# Mutating a minibinder against a Fodinibius NIPSNAP domain-containing protein

The binder covers a surface of helices, strands and loops on its target, a NIPSNAP domain-containing protein from Fodinibius. Aromatic rings and methionines lie there among charged, mostly acidic, side chains.

Target sequence: MRSLYAALICVCVLLSYTGDAFAQEMEAKKMEGHTWHELVMVKFEAGMADSAMKIIDNHFMKAGMEMESDMPAPQIMRLRSGEWDLMMVWTMDSIEDMNWEMSPEDIKWWEQMVEQEGSEEKAIKLMRTFDDMISNSTSYLATSKQQTPSETMGDNRQQ

Starting binder: REHPTPRSALLARVRRAVDDGDEDAREDLTLEDLIAARIFAFFGGGTVSNAVFDLAFERLKSR

Backbone model:
């Protein structure tokens, strides 16, 4: 039991962790080495795109810059062809970051919006104004391959 | 594939309250729920009725 059984148990455990190539059965496998993204596509009402972008840049992104968060800011891209006017990309470390009705980051952003606009009523009015500029939107969930980890990749964990 | 998230489930509750006139759904929604749903409207595609803002102001006034 001592040396032989202990050695066999250790070898089996090590082979489980280090030698998946010895497993010859189908195995459940989580997707690893990928970053998750949520892509939001927006079409603005005719003539509204420039005004809507001013609200995004001067109000929504300003509040995002002023809030204290470890999460990266969304990427904002004006689309210059096709049926959509704008693409916004949120990046998350894990699909489990989607498991919120209202995330800690949403709360921080909203609190910053309220302070910035002067009242909750004014913040909600601005959201209504922005919403009226949108004719359509849709979203996609996507993944991308992670780069080899490095010290520069640690920048995503800024606190 | 359709796997509802908490955010999409919240949006569905708001649509029942605002678009479908479901009074039980309407009574259960807080101002925070309505604010969160507005942020999520872009993720689900399509629009939510502007009546969501009327309900949000109603909740704000009752604080």
């Amino acid at each position: 039991m001592r040396s032989l059984y202990a050695a066999l148990i250790c070898v089996c455990v090590l082979l489980s962790y280090t030698g998946d190539a010895f497993a010859q059965e189908m195995e459940a496998k989580k997707m690893e080495g990928h970053t998750w993204h949520e892509l939001v596509m927006v079409k603005f009402e005719a003539g509204m795109a420039d005004s809507a972008m001013k609200i995004i840049d001067n109000h929504f992104m300003k509040a995002g810059m002023e809030m204290e968060s470890d999460m990266p800011a969304p990427q904002i891209m004006r689309l210059r062809s096709g049926e959509w006017d704008l693409m916004m990309v949120w990046t998350m470390d894990s699909i489990e970051d989607m498991n919120w009705e209202m995330s800690p980051e949403d709360i921080k952003w909203w609190e910053q919006m309220v302070e910035q606009e002067g009242s909750e009523e004014k913040a909600i009015k601005l959201m209504r104004t922005f919403d009226d500029m949108i004719s359509n939107s849709t979203s996609y969930l996507a993944t991308s391959k992670q780069q080899t980890p490095s010290e520069t990749m640690g920048d995503n964990r800024q606190q | 594939r359709e796997h509802p998230t908490p955010r999409s489930a919240l949006l569905a509750r708001v649509r029942r309250a605002v678009d479908d006139g479901d009074e039980d759904a309407r009574e259960d929604l807080t101002l925070e729920d309505l604010i969160a749903a507005r942020i999520f409207a872009f993720f689900g595609g399509g629009t939510v009725s502007n009546a969501v803002f009327d309900l949000a102001f109603e909740r704000l006034k009752s604080r």

All structures and binding effects below are model predictions, and experiments might show otherwise. Each mutant is compared with the parent sequence, the best design up to that point.

## I35L/F57Y

What happens with leucine at binder position 35, in helix 3, and tyrosine at 57, in helix 4?

Result: Predicted binding is reduced. Leu35 keeps target Trp110 but loses Met102, while Tyr57 keeps target Ile124 but loses Glu121 and Lys125. Either loss of packing could be responsible.

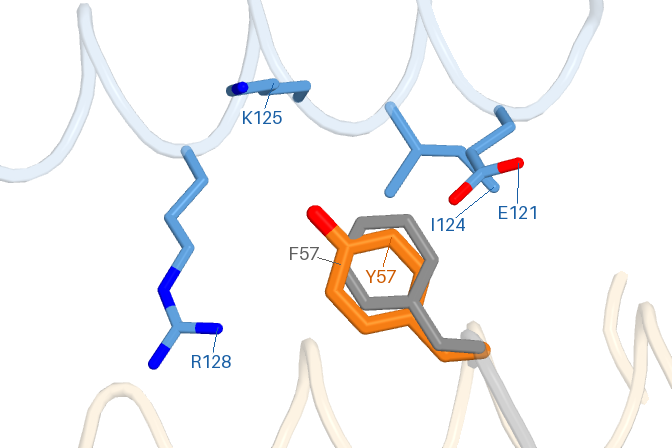
F57Y near target Glu121, Ile124 and Lys125, with the old side chain gray, the new one orange and target residues blue. The close-ups each come from a single predicted structure, whose polar contacts are dashed; only those that persist from model to model count as bonds in the text.

## F42Y/F57Y

What if two binder phenylalanines each gain a hydroxyl?

Result: The pair reduces predicted binding. In helix 3, Tyr42 adds target Phe60 to its existing neighbors Phe130 and Ile134, while Tyr57 loses target Glu121. These mixed changes offer no clear explanation.

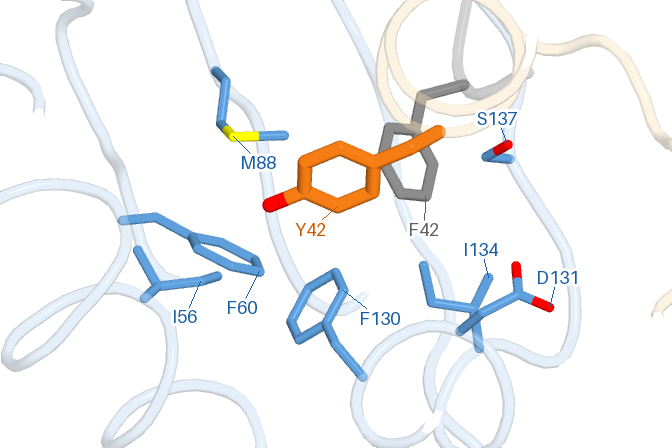
F42Y among target Phe60, Phe130 and Ile134.

## L10N/F42S

How do small polar residues fare at binder positions 10 and 42?

Result: Predicted binding is greatly reduced. Asn10, in helix 1, rests against target Glu101 as leucine does. Ser42 retains target Phe130 but not Ile134, and probably fills this hydrophobic patch less well than a ring.

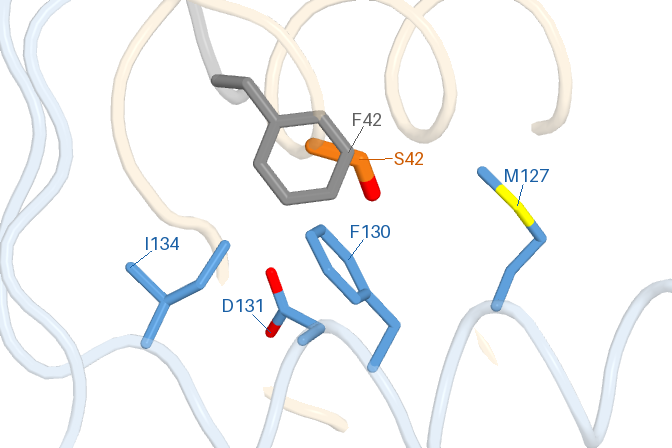
F42S near target Phe130 and Ile134, with the old binder overlaid on the new pose.

## I39N/F53I

What follows when binder Ile39 becomes asparagine and Phe53 becomes isoleucine?

Result: Predicted binding is sharply reduced, and the mutant cannot be placed reliably. In the parent sequence, Ile39 meets target Trp109, and Phe53 lies across target Met127, Arg128 and Asp131. Both mutations remove nonpolar surface, a plausible cause.

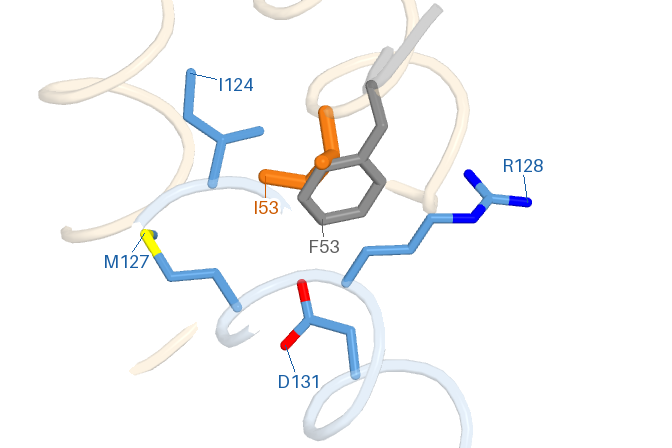
F53I beside target Met127, Arg128 and Asp131.

## I39R/N50D

What do charges at binder positions 39 and 50 do?

Result: They greatly reduce predicted binding, leaving the binder's placement uncertain. Arginine replaces a nonpolar contact with target Trp109, and aspartate may repel target Asp132, to which Asn50 hydrogen-bonds.

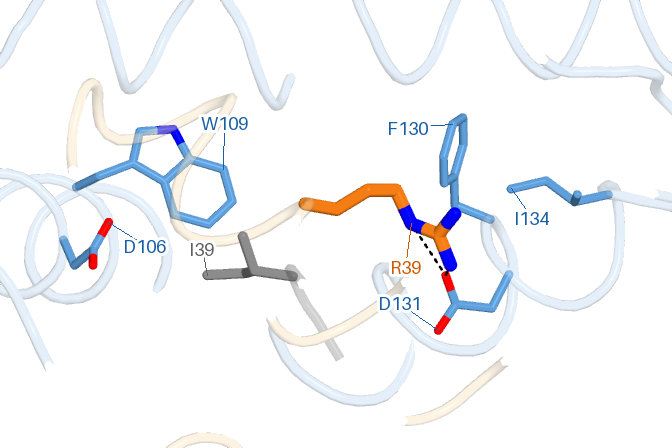
I39R near target Asp106 and Trp109.

## P6K/F57K

How does lysine fare in place of binder Pro6 and Phe57?

Result: Predicted binding is much reduced, and no dependable complex emerges. Pro6 normally sits on target Asn99 and Glu101, and Phe57 on target Glu121, Ile124 and Lys125. Flexible lysines may be poor substitutes for these rings.

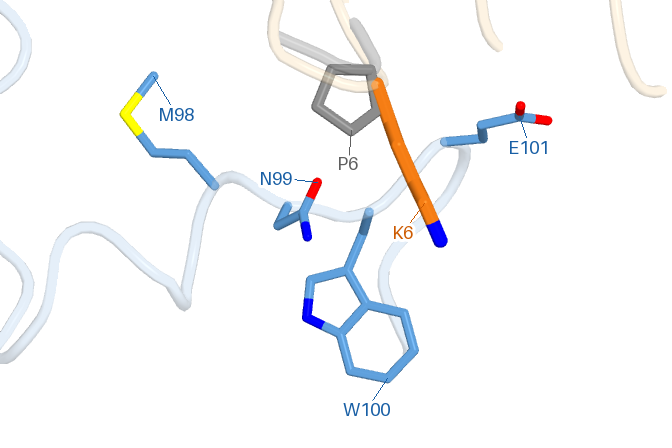
P6K beside target Met98, Asn99, Trp100 and Glu101.

## F40L/F53Y

What comes of leucine at binder position 40 and tyrosine at 53?

Result: Predicted binding is essentially unchanged. Leu40 settles against target Glu101, which phenylalanine only grazes. Tyr53 adds hydrogen bonds to target Asp131 and the Met127 backbone. Losses elsewhere, including binder Arg13's salt bridge to target Glu101, may offset these gains.

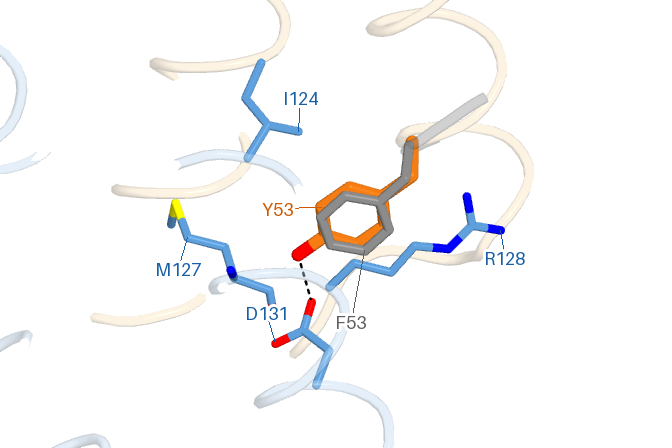
F53Y beside target Ile124, Met127, Arg128 and Asp131.

## D54K/L60F

What if binder helix 4 takes a reversed charge at 54 and a ring at 60?

Result: A large reduction in predicted binding follows, with no trustworthy placement. Lysine probably turns Asp54's salt bridge with target Arg128 into repulsion. Replacing Leu60, which rests on target Glu120 and Glu121, may also contribute.

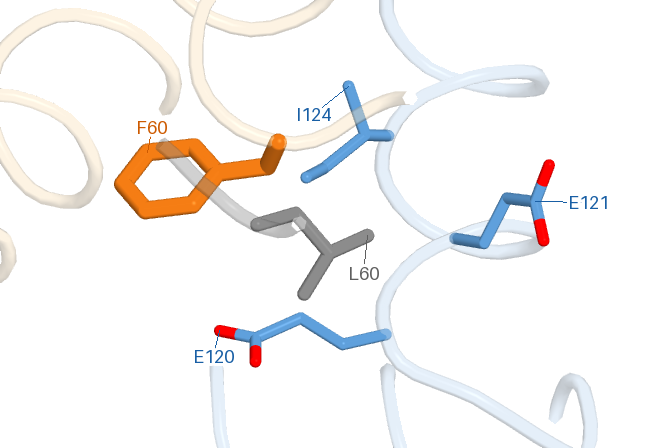
L60F near target Glu120 and Glu121, with the mutant overlaid on the earlier design's pose.

## L10R/F43L

How does the binder respond to arginine at 10 and leucine at 43?

Result: Its predicted binding is reduced. Arg10 gains a salt bridge with target Glu101, and Leu43 stays against target Trp90, adding a backbone hydrogen bond. The cost may lie elsewhere, as binder Phe42 and Asn50 lose target Ile134 and Asp132, respectively.

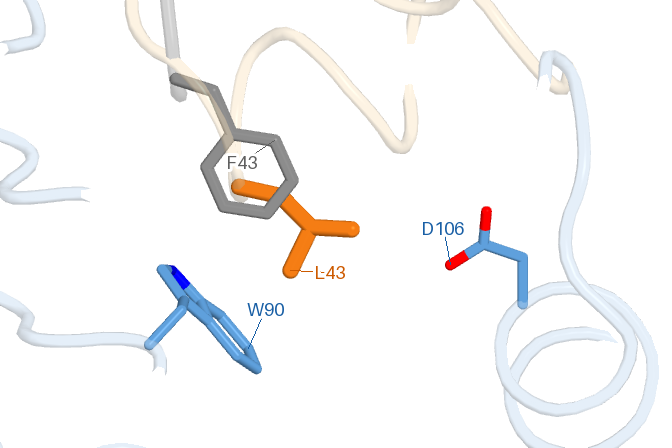
F43L near target Trp90 and Asp106, with the old binder overlaid on the new pose.

## I35M/F40V

What about methionine at binder position 35 and valine at 40?

Result: They leave predicted binding about unchanged. Met35 keeps target Trp110 and trades Met102 for Ile124. Val40, like phenylalanine, only brushes the target. The starting binder remains the parent sequence.

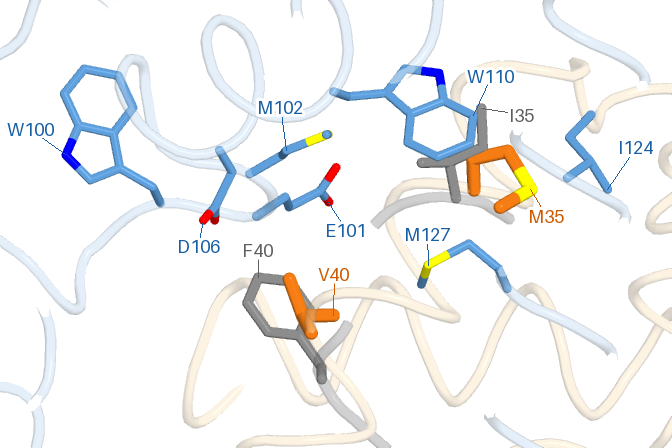
I35M/F40V near target Met102, Trp110 and Ile124.

## E32Q/V48I

What happens when binder Glu32 loses its charge and loop residue Val48 grows?

Result: Predicted binding is improved, and this mutant becomes the parent sequence. Gln32 rests against target Met102, which glutamate hardly reaches. Ile48 just grazes target Asp131, where valine has no lasting contact. Removing negative charge near an acidic surface may help, though neither mutation is tested alone.

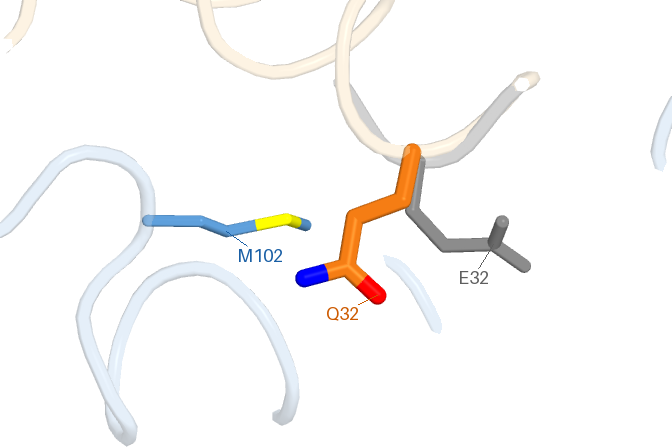
E32Q beside target Met102.

## R38M/F57Y

How do methionine at binder position 38 and tyrosine at 57 fare together?

Result: They improve predicted binding, and both are carried forward. Arg38 has no stable target partner in the parent sequence, whereas Met38 reaches target Ile124. Tyr57 keeps phenylalanine's contacts. The new hydrophobic packing may help, but the two effects cannot be separated.

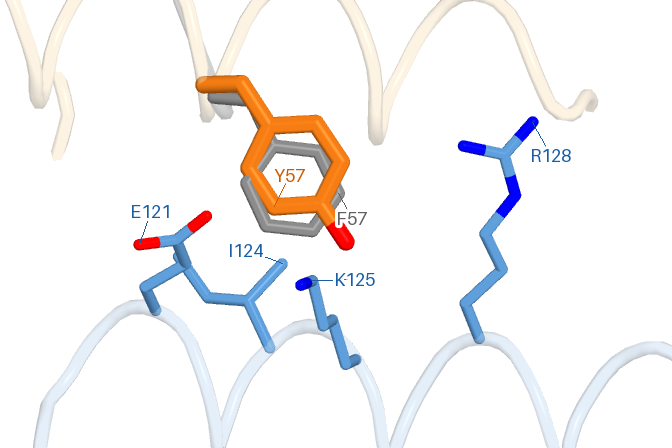
F57Y beside target Glu121, Ile124 and Lys125.

## I39N/L60R

What if binder Ile39 turns polar and Leu60 turns positive?

Result: Predicted binding is reduced. Asn39 keeps target Trp109 but loses Asp106 and Trp110, again suggesting a need for nonpolar bulk. Arg60 lies against target Glu120 and Glu121 as leucine does, without forming a salt bridge.

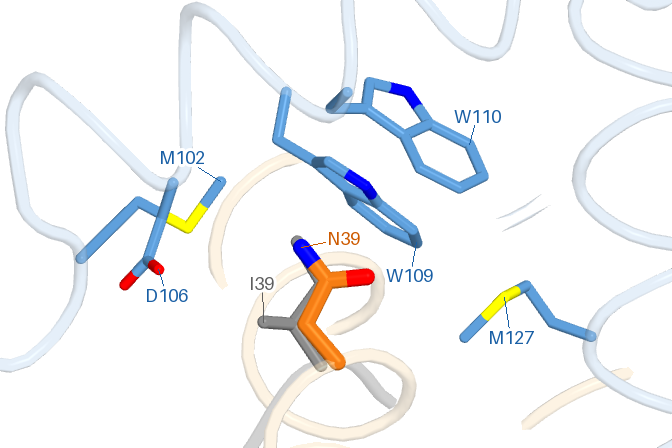
I39N near target Asp106, Trp109 and Trp110.

## F40E/F43E

What do two glutamates do in binder helix 3?

Result: This mutant shows reduced predicted binding. Position 40, previously without a steady partner, now brings negative charge near target Glu38. Glu43 keeps target Trp90, loses Phe60 and Trp109, and sits near Asp106. Repulsion and lost packing probably both matter.

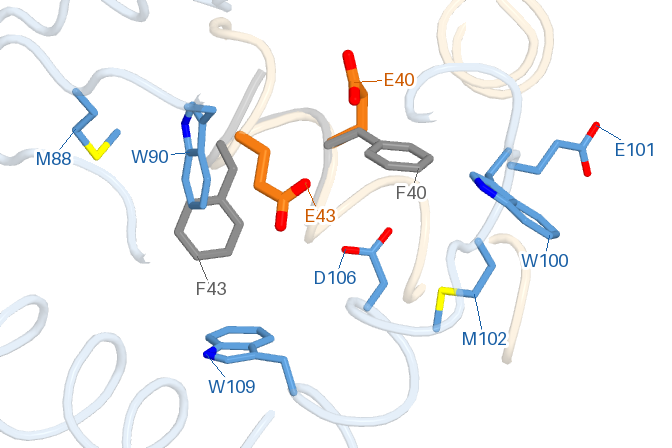
F40E/F43E near target Trp90, Asp106 and Trp109.

## F42Y/F43K

What follows from tyrosine at binder position 42 and lysine at 43?

Result: Predicted binding is improved, and both mutations join the parent sequence. Tyr42 keeps target Phe130 and exchanges Met127 and Asp131 for Phe60, Trp90 and Trp109. Lys43 preserves the packing and backbone hydrogen bond with target Trp90 and adds a salt bridge to Asp106. Tyrosine seems to take over aromatic contacts that position 43 gives up, so the benefit may depend on the pairing.

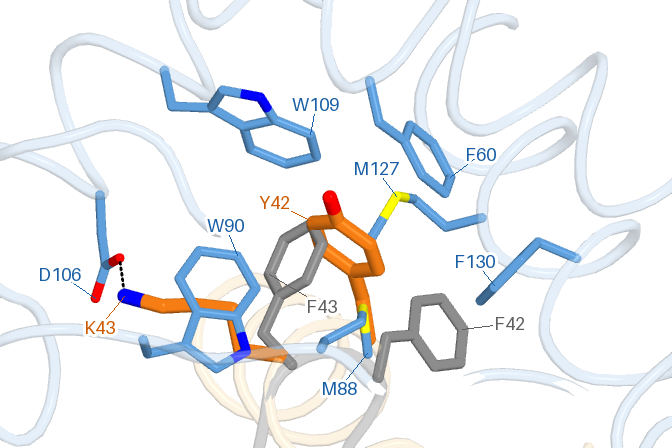
F42Y/F43K among target Phe60, Trp90, Asp106, Trp109 and Phe130.

## P6A/M38R

What if binder Pro6 becomes alanine and position 38 returns to arginine?

Result: Predicted binding is greatly reduced. Ala6 loses target Met98, while Arg38 trades target Ile124 for a salt bridge with Asp131. Binder Lys43 also loses its hydrogen bond to target Trp90. Lost packing or lost proline rigidity may outweigh the new charge pair.

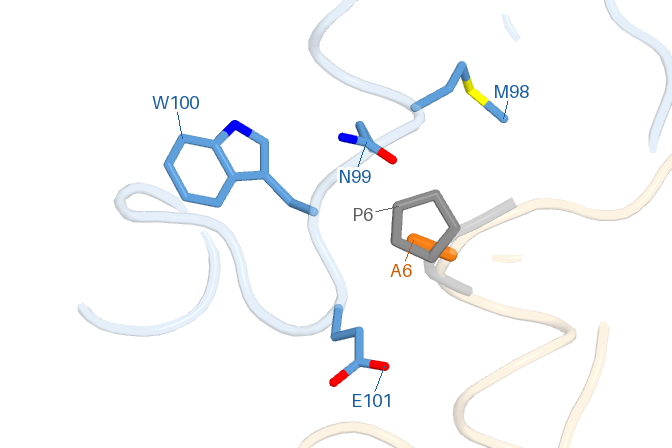
P6A beside target Met98, Asn99, Trp100 and Glu101.

## What does this target want from a binder?

The best design carries E32Q/R38M/F42Y/F43K/V48I/F57Y, and its predicted binding is greatly improved over the start, with a confidently modelled interface.

Final binder: REHPTPRSALLARVRRAVDDGDEDAREDLTLQDLIAAMIFAYKGGGTISNAVFDLAYERLKSR

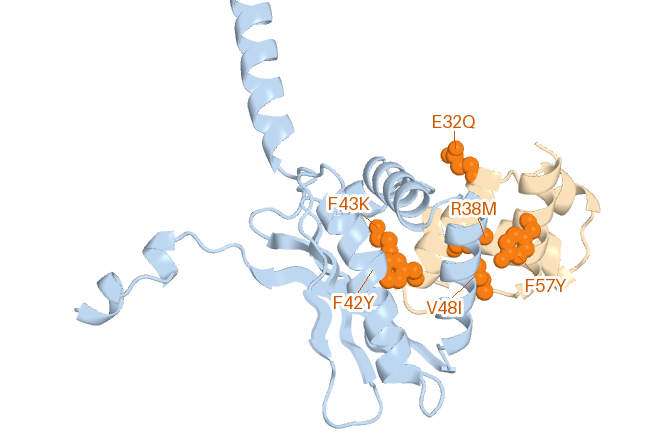
The final complex, with the target pale blue, the binder pale orange and mutated side chains as orange spheres.

The predictions favor a largely hydrophobic face on binder helix 3: methionine at 38 against target Ile124 and Met127, nonpolar residues at 35 and 39 against Trp110, and a ring at 42 among the target's aromatics. Alongside Tyr42, lysine suits position 43, reaching both target Trp90 and Asp106. Neutral Gln32 is favored together with Ile48.

On helix 4, the favored designs keep rings at 53 and 57, with Asp54 and Arg63 pairing with target Arg128 and Glu120. On helix 1, they keep Pro6 against the target loop from Met98 to Glu101.

The predictions disfavor mutants with polar residues at binder position 39, serine at 42, glutamates at 40 and 43, lysine at 54 or 57, or a replaced Pro6. Because every mutation comes with a partner, these preferences at individual positions remain inferences.